A phenylalanine lies exposed on a sheet of β-strands, among valines, threonines and glycines, in our target, a GrlR family regulatory protein from Alcaligenes. A 70-residue minibinder lays two helices across this surface. Every structure and binding outcome described here is computed, and none has been measured.

Target sequence: MLDGFWTVSFSATTDMGAGVIAIQGGKATGGDSSFTYIGTITEDESGNFAGELKVDRHNNLLPAVIPGMDNYTLAISGRVSGASFEATGRVKGNESIQMTIKGKKVA

Starting binder: SSSPFSREILRAMASVYLYLVKNEGPDSETFQTFISIMEKVEEEMEEEEREILEELLEKAKEKAEEALAQ

The two are predicted to dock like this:
């Protein structure tokens, strides 16, 4: 069940990051110290999910996890099981750029 | 121990708060939904973590008030 509040970790080629995301009713809202993540996610009956997150920088405190990219949309696909999820994000318009996303539910 | 509420996570929470208040406003559905979820999450925190978050939120509120007053 994706509805809840999650801590997330994400990694791309050379960098890793961490943040939070609140998911309720298919809407996702979150961010970290430098970026926001806002979008929609749909979960099926088996715990597979897919969606899109718009990632936008809101300050210059941290370097981008994807070097040189401050604004992009991620196509997300993954699987939730219990209080954990794993997902892959692919940058729309540059599909060779991918990141691994792992979540732990807090509430 | 293995608390999910590291300082990095608490800063992330405060940063999202500031962003939503600044860009969508304190009366927006998105901000109000985020705050209601945060209140539930705070019940899971230790006292020290909650105190840190409150300090970060107070700083974020101060910056938001400056932006709204402009």

Each round makes substitutions in the parent, the best design so far. Residues belong to the binder unless marked as the target's.

Are Arg11Gln, Ala12Ser and Ile35Tyr predicted to let the binder engage the target more strongly? In helix 1, Ala12 rests against target Asp32, while Arg11, like Ile35 in helix 2, has no steady partner. No, predicted binding is about the same, and the parent stays. Ser12 keeps target Asp32 and adds target Val20, Gln11 grazes target Ser33, and Tyr35 remains unengaged.

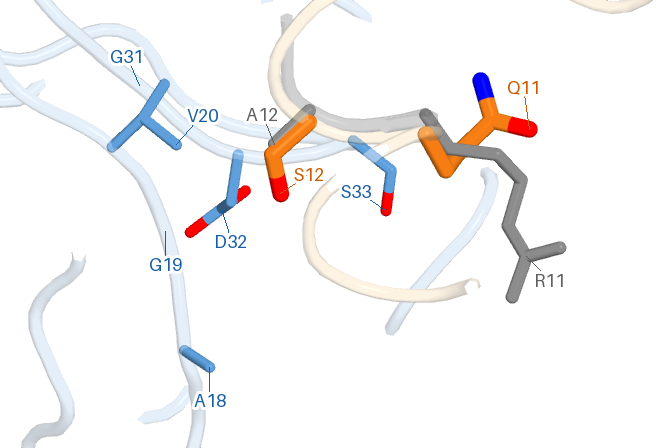
Ala12Ser and Arg11Gln near target Val20, Asp32 and Ser33, with old side chains gray, new ones orange and target residues blue. Here and below, any dashes link polar atoms that lie close in one sampled model; the text goes by what most predictions agree on, which may be fewer bonds.

Should we expect Val41His to leave binding intact, or change it? Val41, in helix 2, leans on that exposed ring, target Phe5. The prediction is a change for the worse. The variant cannot be placed reliably, perhaps because a larger, polar side chain fits this hydrophobic spot poorly.

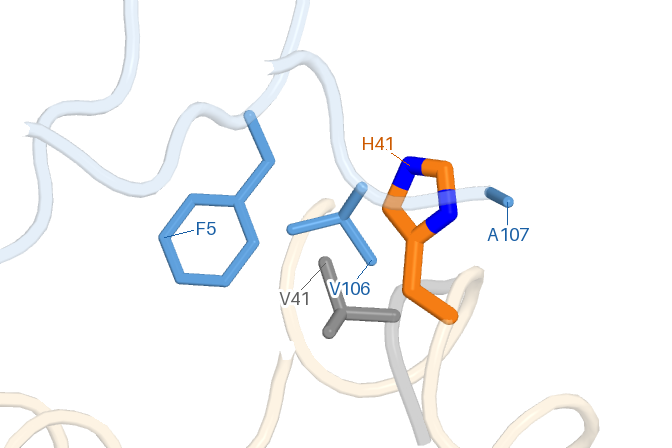
Val41His beside target Phe5, Val106 and Ala107.

Would a variant with Ile9Pro, Met13Gln and Glu44Lys be predicted to bind less well than the parent? In helix 1, Ile9 covers target Thr7, Gly19 and Val20, and Met13 meets target Phe5 and Val20; Glu44 in helix 2 skims target Val106 and Ala107. Yes, it is predicted to bind far less well. No dependable arrangement emerges. Proline may disrupt the helix and glutamine weaken hydrophobic packing, but the three effects cannot be separated.

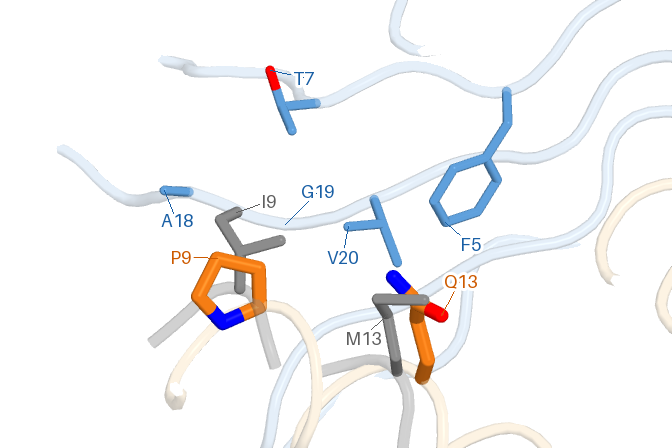
Ile9Pro and Met13Gln near target Phe5, Thr7, Gly19 and Val20.

How does a variant with Glu8His, Ser15Pro and Tyr19Glu compare with the parent? Along helix 1, Glu8 brushes target Ala18, Ser15 brushes target Asp32, Ser33 and His58, and Tyr19 lies against target Thr36 and His58. Its predicted affinity falls short. Its placement is uncertain, and both a mid-helix proline and the lost aromatic ring are plausible causes.

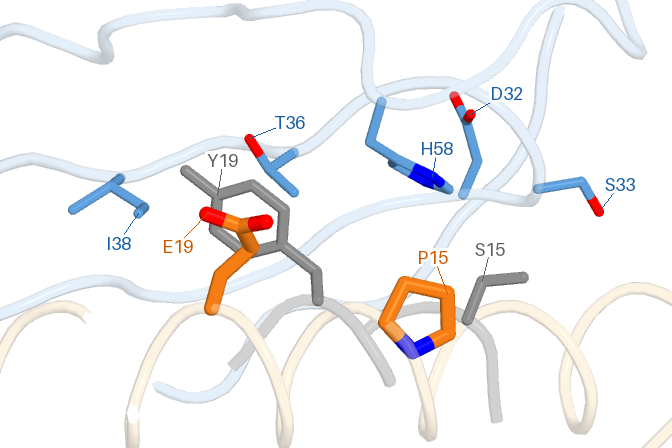
Tyr19Glu and Ser15Pro near target Asp32, Ser33, Thr36 and His58.

What is the likely effect of Thr30Pro? Thr30, early in helix 2, touches target Thr29. A large gain in binding is predicted, and this variant becomes the parent. Pro30 makes a backbone hydrogen bond to target Thr29 and nestles against target Ile38, while Phe34 gains contact with target Val20. Proline is often comfortable in a helix's first turn, and its rigidity may help seat this helix on the sheet.

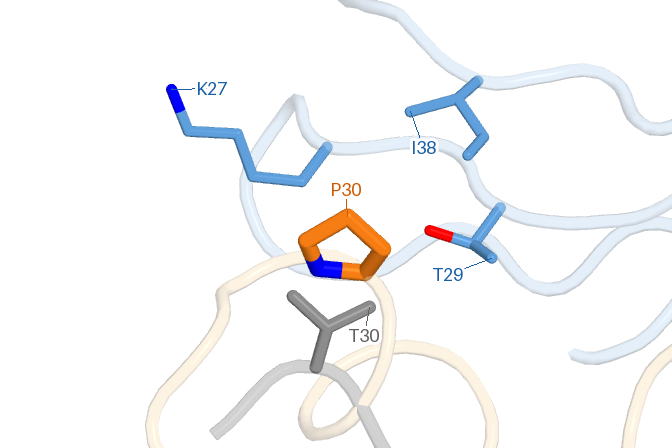
Thr30Pro beside target Lys27, Thr29 and Ile38.

If we introduce Ser36Lys, what happens to modelled binding? Ser36, in helix 2, just reaches target Gln24. Predicted binding decreases. Lys36 finds no lasting partner, though losing so faint a contact hardly explains the result.

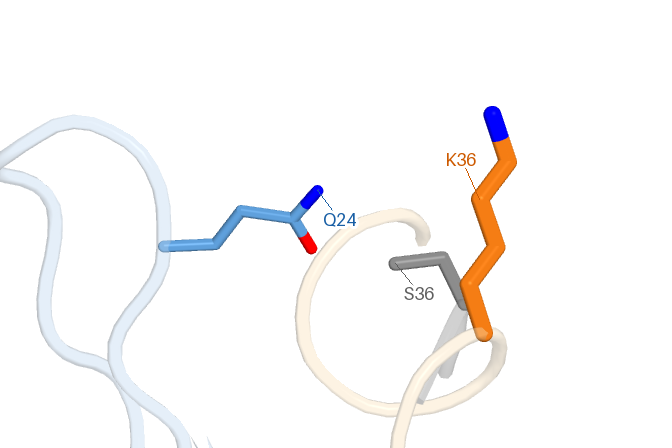
Ser36Lys near target Gln24.

Will Phe5Tyr, Tyr19Lys and Gln32Glu strengthen predicted binding? The binder's own Phe5, in its opening loop, touches target Val106; Tyr19 meets target Thr36 and His58, and Gln32 has no steady partner. No, computed binding is far weaker. Tyr5 and Lys19 keep the same neighbours and Glu32 gains none, so the contacts offer no explanation. Lysine may be a poor replacement for a flat ring.

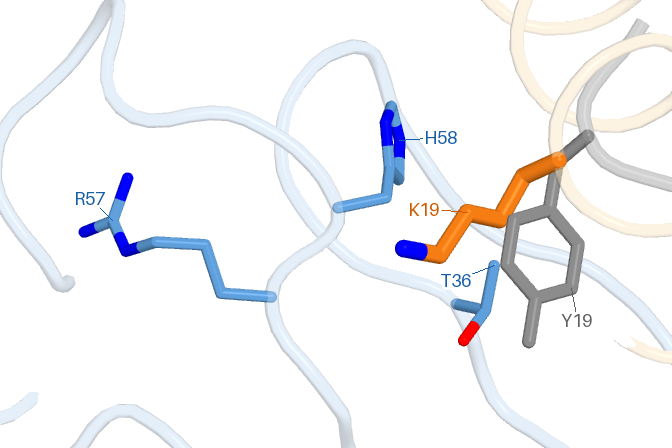
Tyr19Lys beside target Thr36, Arg57 and His58.

Should we expect Arg11Tyr to leave binding intact? In this parent, Arg11 lightly touches target Ser33. No, modelled binding changes for the worse. Tyr11 has no stable contact, and Ser15 loses its packing against target Ser33, suggesting an indirect effect.

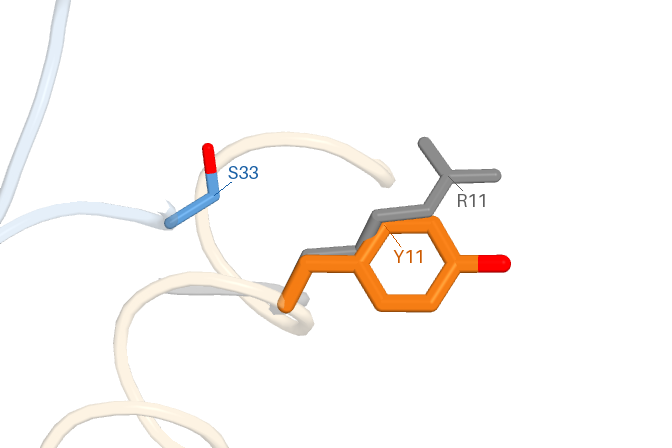
Arg11Tyr near target Ser33.

Would a variant with Pro4Gln, Thr33Tyr and Ile37Ser be expected to bind less well? Pro4, in the opening loop, meets target Val106; in helix 2, Thr33 covers target Lys27, Ala28 and Thr29, and Ile37 covers target Gly4 and Phe5. Yes, its computed binding is weaker. Gln4 keeps target Val106 and Ser37 keeps target Phe5. Tyr33 shifts to target Ala22, Ile23 and Gln24, hydrogen bonding to that isoleucine's backbone. Target Ala18 gains contact with Ile9 and a hydrogen bond between its backbone and Glu8. The new interactions apparently do not repay those lost.

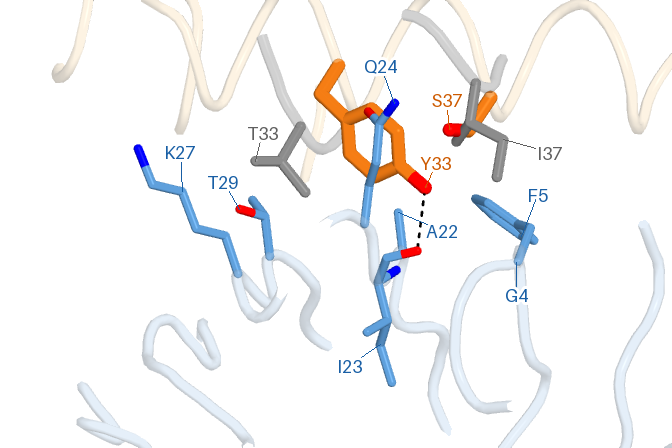
Thr33Tyr and Ile37Ser near target Phe5, Ala22, Ile23, Lys27 and Thr29.

How does the Val41Ala variant compare with the parent, whose valine rests on target Phe5? It falls short in computed affinity. Ala41 still reaches the ring, but probably covers less of it in this setting.

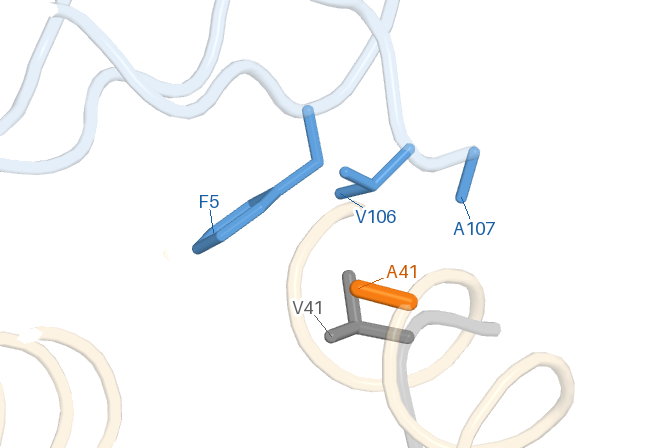
Val41Ala beside target Phe5, Val106 and Ala107.

What is the likely effect of Ile37Gly, which removes a side chain lying against target Gly4 and Phe5? No real change in binding is expected, and the parent stays. Gly37 only skims target Phe5 and Ala22, so the isoleucine's packing seems dispensable.

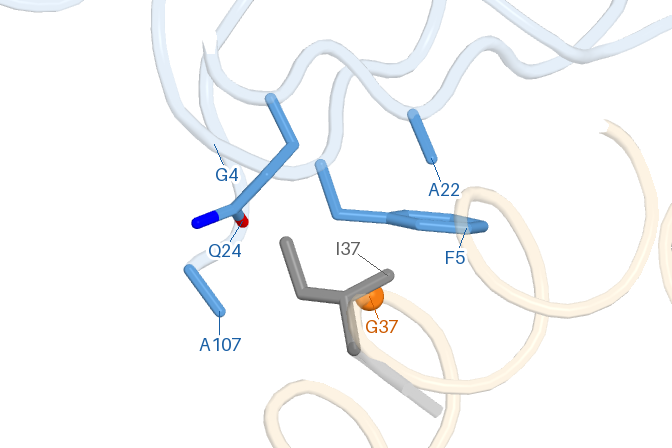
Ile37Gly near target Gly4, Phe5 and Ala22.

What happens if we introduce Met13Tyr, Glu29Gln and Pro30Phe? Met13 touches target Phe5 and Val20, Glu29 forms a salt bridge with target Lys27, and Pro30 engages target Thr29 and Ile38. Predicted binding drops sharply. The salt bridge and backbone hydrogen bond disappear, and Phe30 lies on target Lys27 and Thr29. Tyr13 keeps target Phe5, but both it and Phe34 lack target Val20, which Ala12 now touches. Any of these losses could contribute.

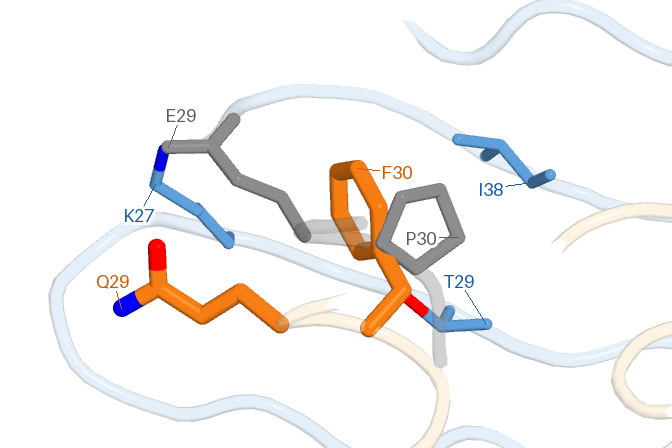
Pro30Phe and Glu29Gln beside target Lys27, Thr29 and Ile38.

Will Ile9Thr, Pro30Thr and Thr33Ile give a stronger modelled hold? Ile9 covers target Thr7, Gly19 and Val20, Pro30 meets target Thr29 and Ile38, and Thr33 spans target Lys27 to Thr29. No, the predicted hold is far weaker. Thr9 makes only glancing contact, Thr30 keeps its neighbours without the hydrogen bond, Ile33 retains just target Lys27, and Phe34 loses target Val20. Undoing Thr30Pro probably accounts for part of the loss.

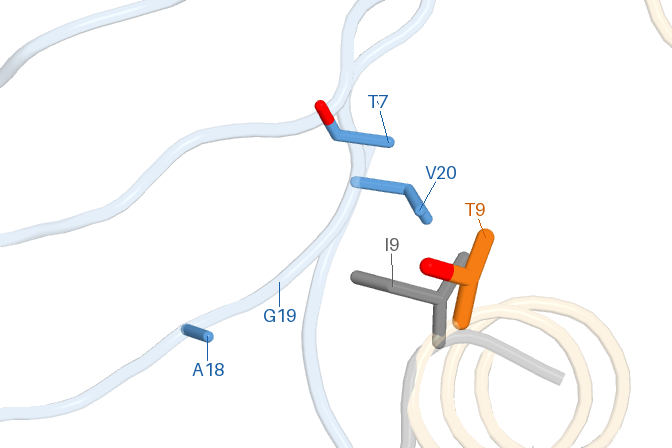
Ile9Thr near target Thr7, Gly19 and Val20.

Should we expect Ile9Leu, Ser15Asn and Tyr19Asp to change binding? Ile9 sits over target Thr7, Gly19 and Val20, Ser15 against target Ser33, and Tyr19 against target Thr36 and His58. Yes, the prediction is much worse. Leu9 moves to target Val106, Asp19 merely grazes the surface, Ala12 loses target Asp32, and Met13 loses target Val20. Asn15 and Asn23 hydrogen bond to target Ser33 and His58 respectively, and Glu24 reaches target Ile38, but helix 1 seems to have slipped from its seat.

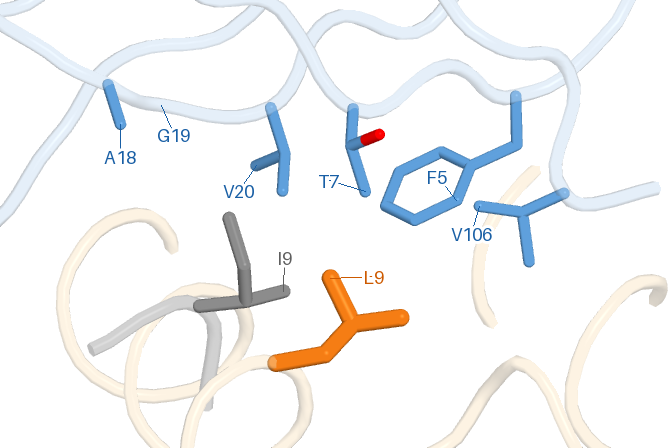
Ile9Leu near target Thr7, Gly19, Val20 and Val106.

Would a variant with Ser15Ala, Ile37Gly and Val41Ala be predicted to bind less well? Ser15 touches target Ser33, Ile37 target Gly4 and Phe5, and Val41 that same ring. No, it is predicted to bind better, and becomes the parent. Ala15 brushes target Asp32, Ser33 and His58, Gly37 skims target Phe5 and Ala22, and Ala41 stays on the ring. Alone, Ile37Gly is neutral and Val41Ala unfavourable. Ala15 may steady helix 1, or the two smaller residues may fit better together; neither idea is tested separately.

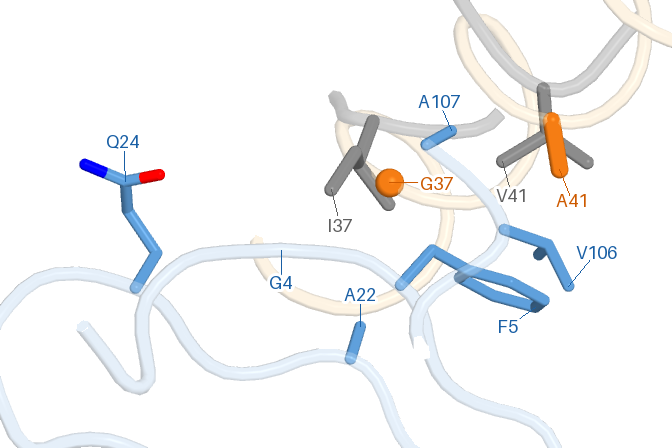
Ile37Gly and Val41Ala near target Gly4, Phe5, Ala22 and Val106.

How does a variant with Ala12Val, Phe34Arg and Gly37Ser compare with this parent? Ala12 meets target Asp32, Phe34 spreads over target Phe5, Val20, Thr29 and Gly30, and Gly37 grazes target Phe5 and Ala22. Its predicted affinity falls far short. No trustworthy complex results. A charge in place of the central Phe34 is a plausible cause, though added bulk at 12 or 37 could also matter.

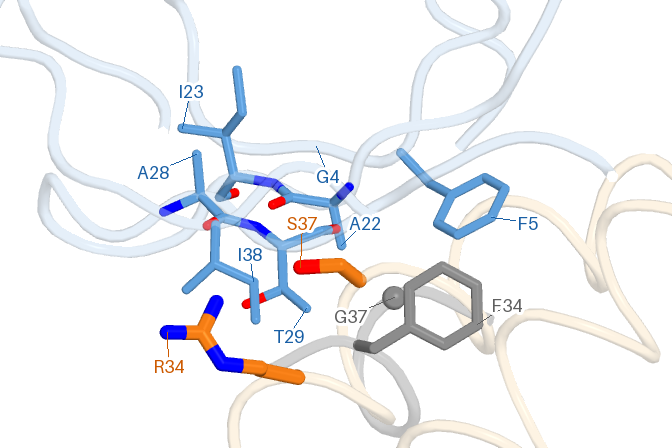
Phe34Arg and Gly37Ser, overlaid on the parent's pose, near target Phe5, Ala22 and Thr29.

What is the likely effect of Leu18His, Pro26Thr and Glu42Met? They fall in helix 1, the connecting loop and helix 2 respectively, at positions with no steady target contact. A gain in binding is predicted, and all three are carried forward. The new residues also stay off the target, so contacts do not explain the gain.

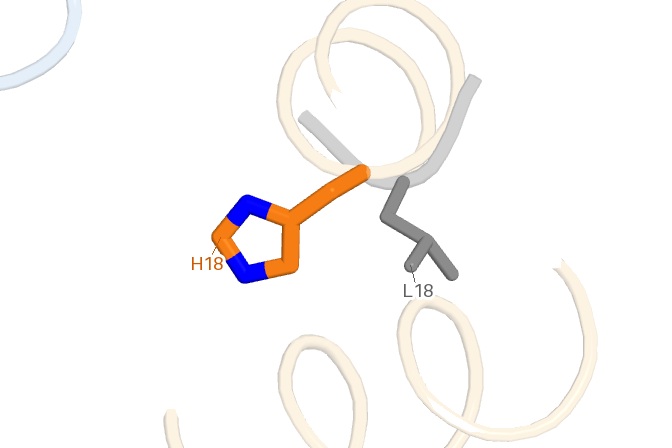
Leu18His, with no target residue close enough to draw.

If we introduce Arg11Tyr into this parent, where Arg11 has no steady partner, what happens? Predicted binding stays put, and the parent is kept. Tyr11 is likewise unengaged, so the cost of this substitution seems to depend on the surrounding sequence.

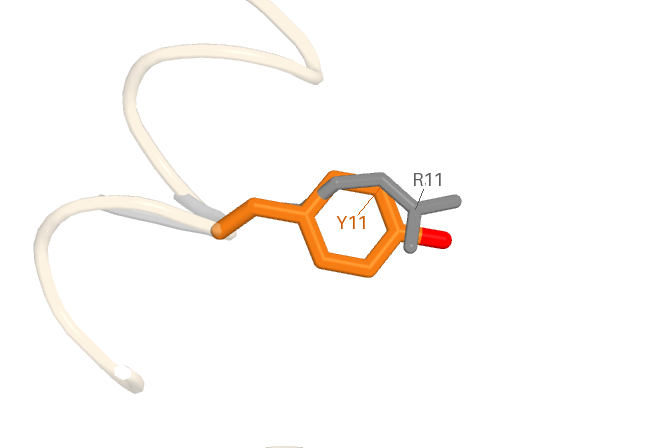
Arg11Tyr, with no target residue near enough to show.

The best design carries Ser15Ala, Leu18His, Pro26Thr, Thr30Pro, Ile37Gly, Val41Ala and Glu42Met. It is predicted to bind far better than the starting binder, with a confidently modelled interface.

Its sequence: SSSPFSREILRAMAAVYHYLVKNEGTDSEPFQTFISGMEKAMEEMEEEEREILEELLEKAKEKAEEALAQ

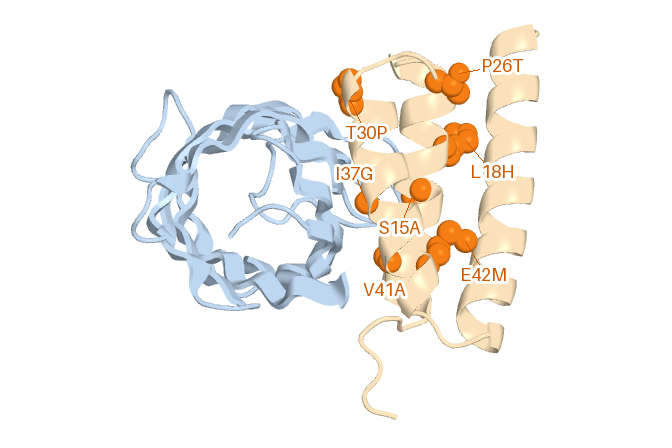
The final complex, with the target pale blue, the binder pale orange and side chains that differ from the start as orange spheres.

For this target, the predictions favour a hydrophobic face laid across the sheet: Ile9, Met13 and Phe34 around target Phe5 and Val20, with aromatic Tyr19 against target Thr36 and His58. Support for these comes from contacts and combined substitutions. Val16, over target Gly30 and Gly31, and Leu20, on target Thr29, complete the face but are untested, while Pro4 and Phe5 cover target Val106.

The clearest single preference is proline at 30, beside target Thr29 and Ile38. The best model also keeps acidic Glu29 paired with target Lys27 and a compact threonine at 33. Small residues at 15, 37 and 41 are favoured as a set. The predictions argue against histidine at 41, alanine there on its own, and lysine at 36. With less certainty, they also discourage proline within helix 1, polar residues at 9 or 13, and charges at 19 or 34.